A nanobody against an FHA domain-containing protein from Gammaproteobacteria

Target sequence: MAEGSLCPILELRCQGKVLGRYSLEPFHSLSIGRDPGNPIVVNDPAISRHHAEIFTLSTQRRDVVIKDLGSTNGTRVRGQRIERQILEIGDVIQLGSHELVLVRS

Starting nanobody sequence: QVQLAETGGGLVQPGGARTLSCAASESLRNFLVIGWYRQAPGKPRELVAEITSDGSTNYGDSLKGRFTISRDNAANTVNLQMNNLAPEDTALYYCNALWDGGIRVRYYWGQGTQVTVSS

A model of the two together, with the target as the first chain:
């Protein structure tokens, strides 16, 4: 099932280099943080161990949402501190010296 | 931990109707989306119906308007009314929810309830 089963893709970058790509699979969420148990590990001193989480609202609506998990320094999208935010393709999540970019929804 | 319990399955004659119910161990207010999926032997799991926290509904393409999802806040259940059942509707029906507990957002599945439509 390849063609009709598109998953959102998050791309982790640092200083212009792509460090990883993460697929938001159906019925899964992706947490972000310094803790090695996170699906998206960001090794950055500005980032909490359990910092934020990305998920979809439904498999058909494809609204990709990021939620801050009570992080110390907060989560920023387009320069604004957010608690919960629907992402658009091309949105950049600021993570210290790192960026996480929604490249497909 | 969120628990989802499905009831209402069983044997049904073609053309018959049945209501499935999904009881949640947590308030429906904390679910971002909750709904029904089904899986027949040898086939992939497919969406039957889902309802979001704002009341919006989505239905699987193959249902031909025969199924209706609704929320019963007093009973803390999400119900699936199935009408004009046919043998192709035979499947294990699962409840699935995206739950927002504040510090964690997670998907949960029920154990499933079997609906069997005799030919």
């Amino acid at each position: 099932m390849a063609e009709g089963s598109l998953c959102p893709i998050l791309e982790l970058r640092c200083q212009g280099k792509v460090l990883g790509r993460y697929s938001l699979e159906p019925f899964h969420s992706l947490s972000i943080g310094r803790d090695p148990g996170n699906p998206i590990v960001v090794n950055d001193p500005a980032i909490s161990r359990h910092h934020a989480e990305i998920f979809t609202l439904s498999t058909q609506r494809r609204d990709v949402v990021i939620k801050d998990l009570g992080s110390t320094n907060g989560t920023r999208v387009r320069g604004q501190r957010i608690e919960r935010q629907i992402l658009e393709i091309g949105d950049v999540i600021q993570l210290g010296s790192h960026e996480l970019v929604l490249v497909r929804s | 931990q969120v628990q989802l319990a499905e009831t209402g399955g069983g044997l049904v004659q073609p053309g018959g109707a049945r209501t499935l119910s999904c009881a949640a161990s947590e308030s429906l207010r904390n679910f971002l989306v909750i709904g029904w999926y089904r899986q027949a032997p040898g086939k992939p799991r497919e969406l039957v119906a889902e309802i979001t926290s704002d009341g919006s509904t989505n239905y699987g393409d193959s249902l031909k308007g025969r199924f209706t999802i609704s929320r019963d806040n007093a009973a803390n259940t999400v119900n699936l009314q199935m009408n004009n059942l046919a043998p192709e509707d035979t499947a294990l029906y699962y409840c699935n929810a995206l739950w927002d507990g504040g510090i964690r957002v997670r998907y949960y599945w029920g154990q499933g309830t079997q609906v069997t439509v005799s030919s």

The site combines strand residues of the target, including E53, F55, T56, K67 and R84, with loops carrying F27 to S29, L57 to R61, and L69. At the start, binder L32, L98 and V105 lie against target F55, while binder Y37, N96, Y107 and W109 surround target F27. Nanobody positions are numbered sequentially along the chain. All structures and binding effects described here are computed, not measured.

The first mutant changes D to E at position 100 in CDR3, and predicted binding goes up. Both acids pack on target K67 and form salt bridges with K67 and R84, so the local contacts do not explain the gain. Elsewhere, binder I103 picks up a backbone hydrogen bond to target K67 and packs on L69, and binder N58 meets target R61, while hydrogen bonds from binder V105 and Y107 are lost. E100 is carried forward.

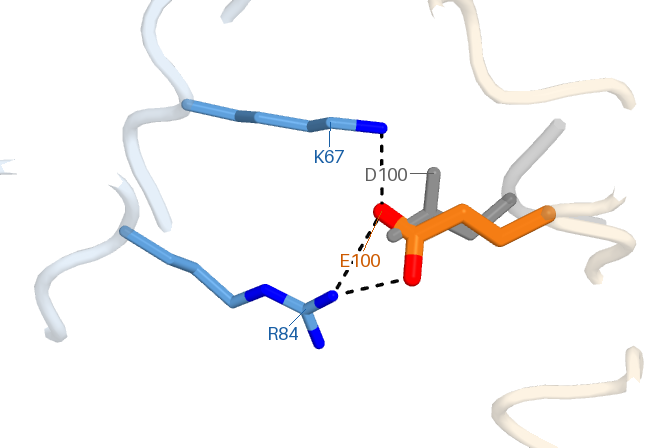
D to E at position 100 beside target K67 and R84, with the old side chain in gray, the new one in orange and target residues in blue. Dashes in these pictures mark polar contacts in a single prediction; some don't hold up in repeat predictions, and the text doesn't count them.

Changing L to F at position 32 in CDR1 together with Y to F at position 59 in CDR2 gives a predicted step back from the best design so far. Binder F32 keeps the leucine's contacts with target F55 and L57 and also reaches R84, while position 59 loses its faint contact with target Q60. Neither change can be blamed alone, and both are dropped.

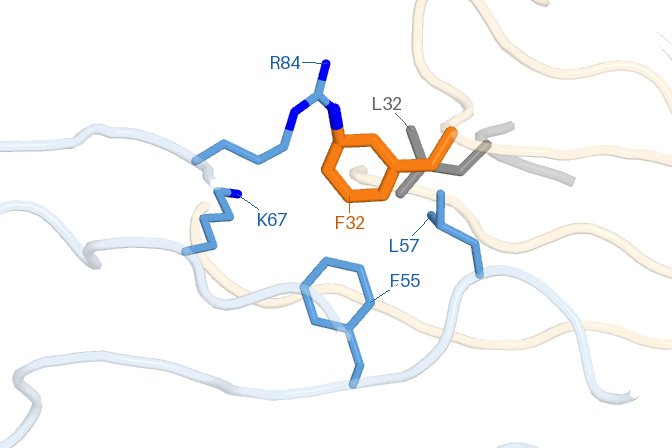
L to F at position 32, with target F55, L57, K67 and R84.

The next mutant models L to E at position 98 in CDR3, which appears to impair binding severely. The leucine rests on target F55, whereas the glutamate mutant cannot be placed on the target with confidence. Burying a charge against an aromatic ring is probably too costly, and L98 stays.

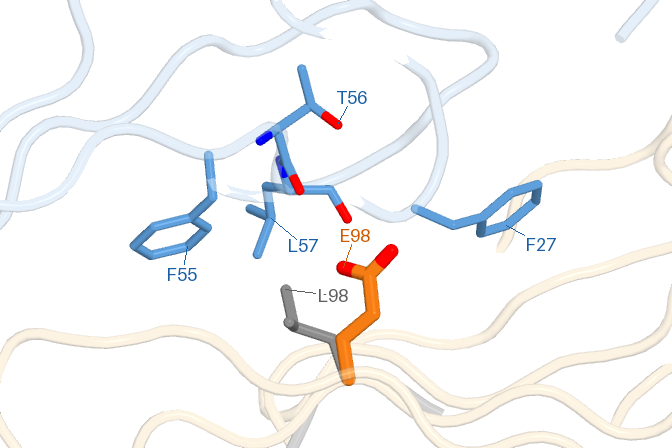
L to E at position 98, overlaid on the earlier design's pose, with target F27, F55, T56 and L57.

Following a change of T to F at position 52 in CDR2, the complex shows improved predicted binding. The threonine has no lasting contact, but the phenylalanine packs against target L57, S58 and R61. The larger ring seems to span a gap to this loop, where leucine and the arginine stem offer nonpolar surface. F52 joins E100 in the best design so far.

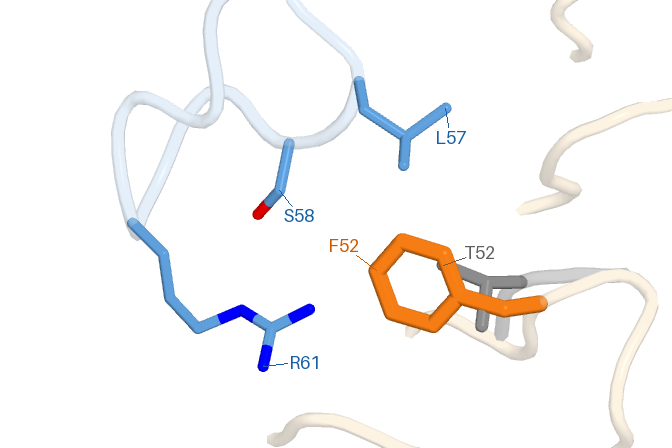
T to F at position 52, with target L57, S58 and R61.

With R to L at position 104 in CDR3, predicted binding stays about the same. The leucine gives up the arginine's salt bridge to target E53 and hydrogen bond to target S29 but still packs on E53 and L69, although binder I103 loses its packing on L69. Packing therefore appears to matter more than charge at position 104. R104 is retained.

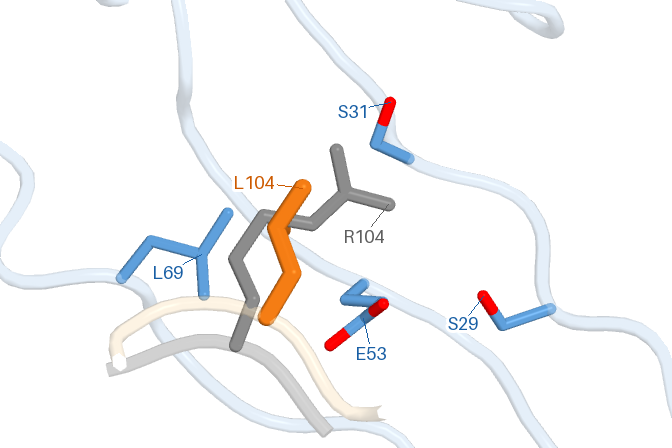
R to L at position 104, with target S29, S31, E53 and L69.

L to E at position 98, now made with F52 present, is a large predicted regression. The leucine here touches both target F55 and L57, and with glutamate there is again no reliable pose. The added CDR2 contact evidently cannot offset a charge in this nonpolar patch, so L98 remains.

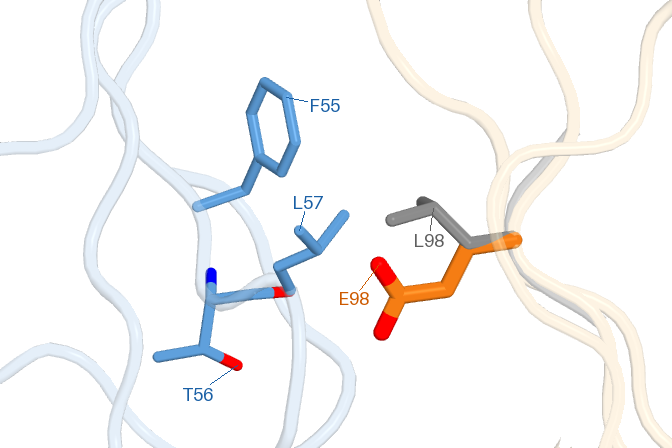
L to E at position 98, overlaid on the earlier design's pose, with target F55, T56 and L57.

Modeling E to D at position 100 together with Y to F at position 107, both in CDR3, appears to enhance binding. The aspartate keeps the salt bridges to target K67 and R84 and restores packing on K67. The phenylalanine still lies against target F27 and H28, without the tyrosine's hydrogen bond to the target T56 backbone. Binder L32 also reaches target R84, while binder F52 leaves target S58. This mutant alone cannot divide the credit, and both changes are carried forward.

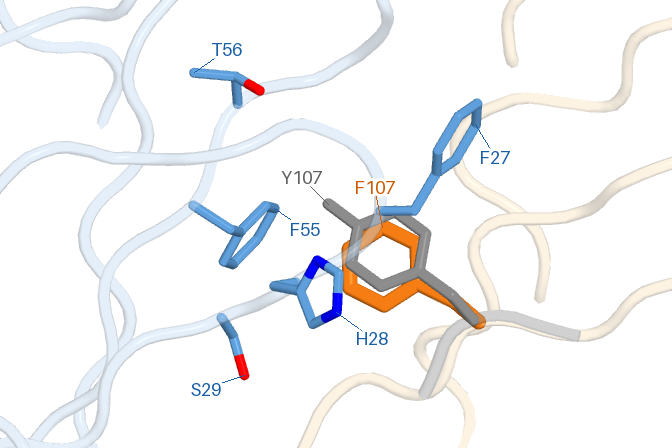
Y to F at position 107, with target F27, H28, S29, F55 and T56.

After V to T at position 105 in CDR3, the complex shows weaker predicted binding. The threonine keeps the backbone hydrogen bond to target E53 and the packing on F55, and adds another hydrogen bond to E53. However, binder L32 and D100 lose packing on target R84 and K67, respectively. A methyl group probably suits the edge of F55 better than a hydroxyl, and V105 is kept.

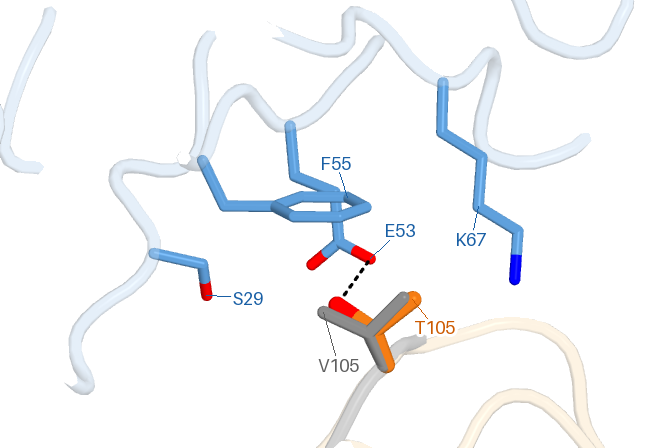
V to T at position 105, with target S29, E53, F55 and K67.

For R to S at position 29 in CDR1, predicted binding holds roughly level. Neither side chain makes a stable contact with the target, which fits the lack of effect. The binder keeps R29.

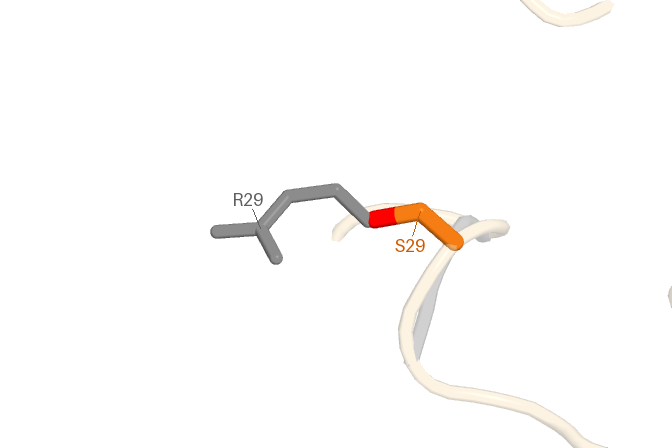
R to S at position 29, with no target residue near enough to draw.

Combining G to P at position 102 with F to Y at position 107, both in CDR3, falls far below the best design so far in predicted binding. Proline has no amide hydrogen and restricts the backbone, and the glycine's hydrogen bond to target K67 disappears. Binder I103 also loses its hold on target K67 and L69, while binder Y107 regains the bond to the T56 backbone. A distorted loop is plausible, but the changes are not separated here. Both are discarded.

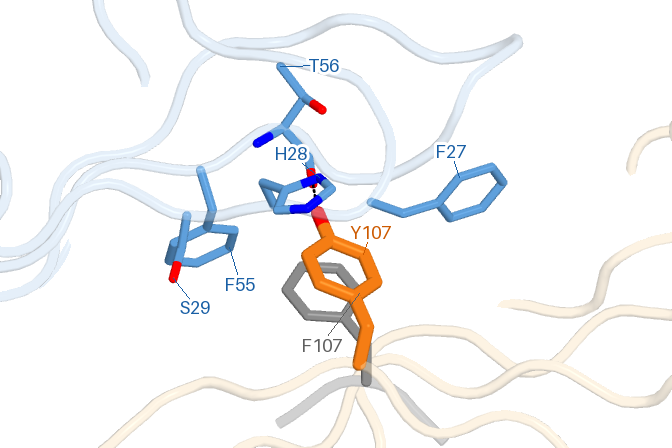
F to Y at position 107, with target F27, H28, S29, F55 and T56.

Modeled on its own, R to K at position 104 appears to weaken binding. Lysine preserves the charge but only grazes target E53 and L69, where the arginine packs. Binder I103 loses its contacts with target K67 and L69, and a new salt bridge from binder R106 to target E53 does not compensate. As with leucine, fit seems to count for more than charge, and R104 stays.

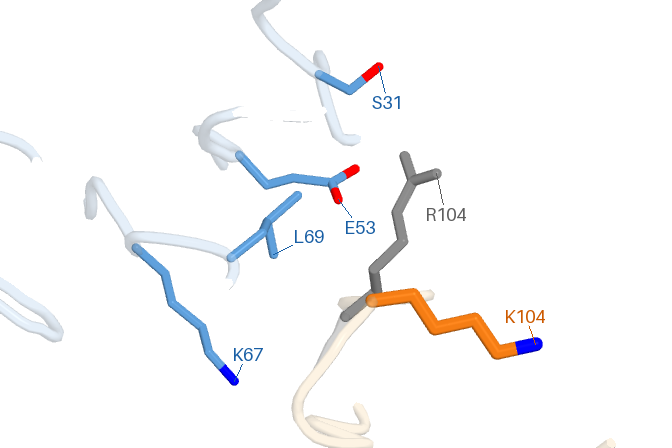
R to K at position 104, with target S31, E53, K67 and L69.

Once F to T at position 52 is made, the complex shows reduced predicted binding. The ring's packing on target L57 and R61 is gone, and new contacts from binder E50, N58 and R104 do not make up for it. This reversal supports the value of the ring, so F52 is retained.

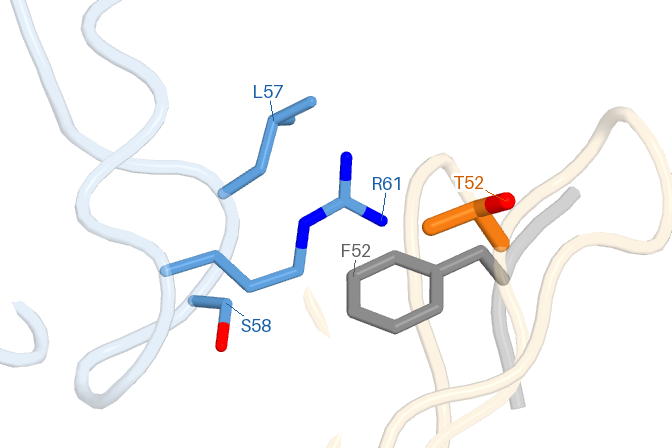
F to T at position 52, with target L57, S58 and R61.

With Y to Q at position 59 in CDR2, predicted binding is essentially unchanged. Both residues only brush target Q60, suggesting that this position is peripheral. The binder keeps Y59.

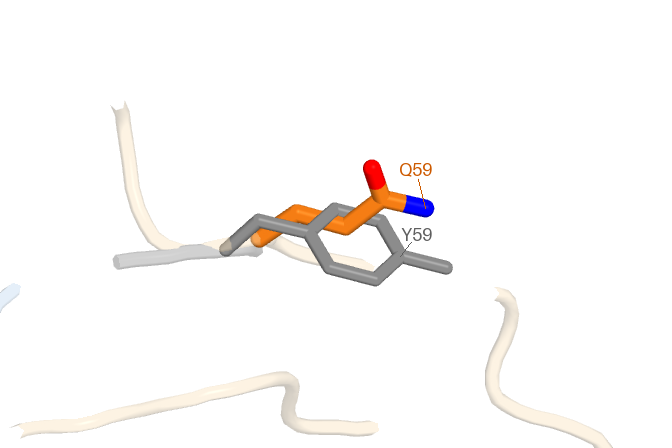
Y to Q at position 59, with no target residue near enough to draw.

F to Y at position 52 in CDR2, paired with I to Y at position 103 in CDR3, is a steep predicted regression. Binder Y52 still packs on target L57 and R61 and adds a hydrogen bond to S58. Binder Y103 loses the isoleucine's backbone bond to target K67 and scarcely reaches L69, and binder R104 slips off L69 too. The lost contacts point toward position 103, though neither change is tested alone. Both are dropped.

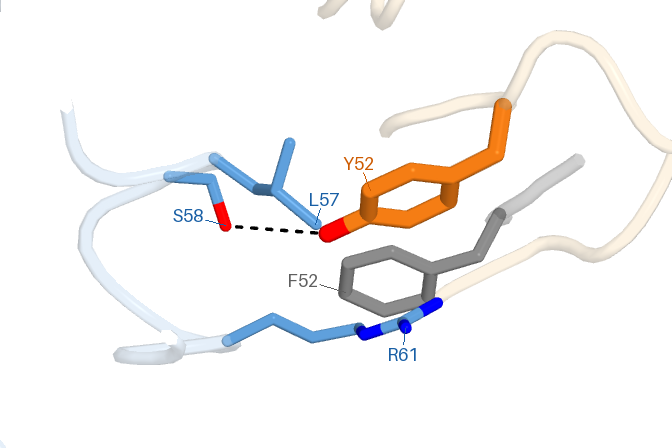
F to Y at position 52, with target L57, S58 and R61.

In the model, R to H at position 104 appears to impair binding. Like lysine, histidine makes only glancing contact with target E53 and L69, and binder I103 again comes away from K67 and L69. Across these substitutions, predicted binding holds only when position 104 stays packed against the target. R104 remains.

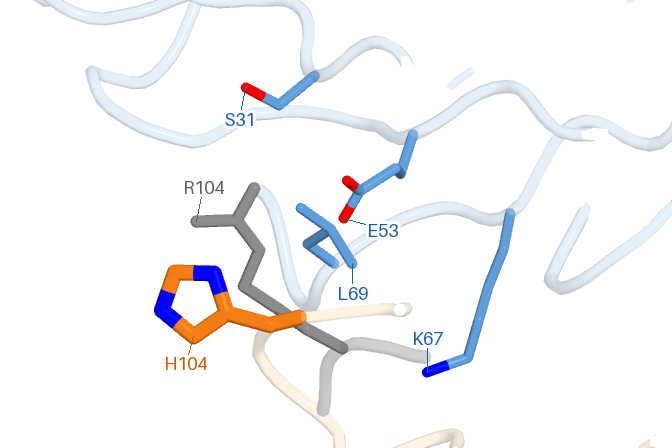
R to H at position 104, with target S31, E53, K67 and L69.

Following F to Y at position 107 alone, the complex shows poorer predicted binding. Both rings pack on target F27 and H28, and the tyrosine adds its hydrogen bond to the target T56 backbone. That bond may not repay the cost of stripping water from the hydroxyl. This isolates a preference for phenylalanine, and F107 is kept.

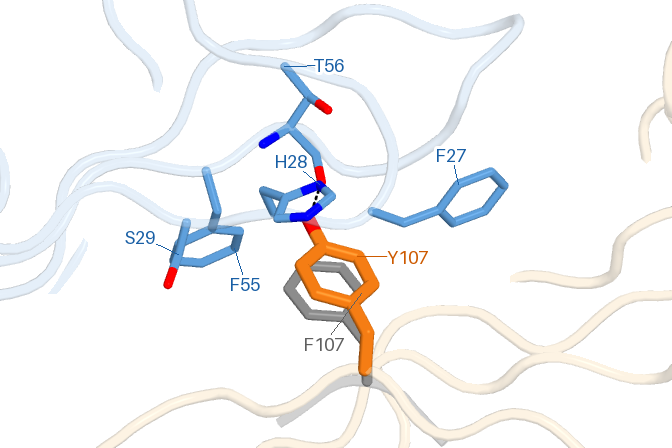
F to Y at position 107, with target F27, H28, S29, F55 and T56.

With V to N at position 105, predicted binding drops sharply. The valine packs on target F55 and bonds through its backbone to E53, but the asparagine mutant has no dependable pose. Asparagine is more polar than threonine and lacks its beta branch, which may explain the greater loss. V105 stays.

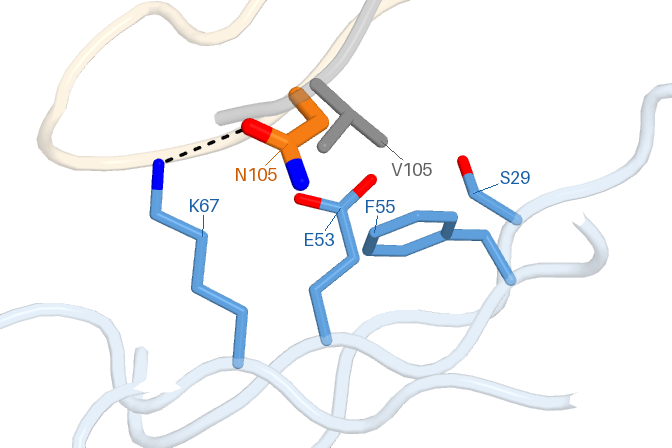
V to N at position 105, with target S29, E53, F55 and K67.

The best design overall differs from the start by T to F at position 52 and Y to F at position 107, with position 100 back at aspartate. Its predicted binding is far better than the starting design's, and its interface is modeled with confidence.

Final nanobody sequence: QVQLAETGGGLVQPGGARTLSCAASESLRNFLVIGWYRQAPGKPRELVAEIFSDGSTNYGDSLKGRFTISRDNAANTVNLQMNNLAPEDTALYYCNALWDGGIRVRFYWGQGTQVTVSS

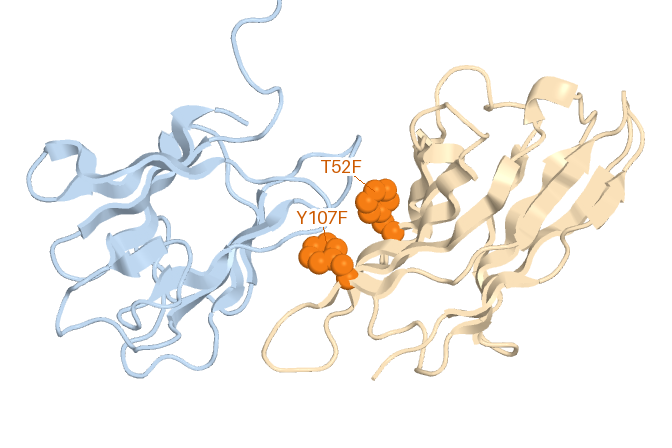
The whole final complex, with the target in pale blue, the binder in pale orange and side chains that differ from the start as orange spheres.

For this target, the predictions favor nonpolar side chains around F55 and L57, especially binder L98 and V105, with L32 and V33 alongside. They favor phenylalanine at binder position 52, against target L57 and R61, and at position 107, against target F27 and H28. Either acid at binder position 100 pairs with target K67 and R84. Binder G102 and I103 are best left to hold target K67 through their backbones, although the evidence comes from paired changes. Position 104 needs a side chain that packs on target E53 and L69, as arginine and leucine do, while binder positions 29 and 59 look tolerant. The predictions argue against an acid at position 98, polar residues at 105, lysine or histidine at 104, and adding a hydroxyl at 105 or 107 merely to gain a hydrogen bond.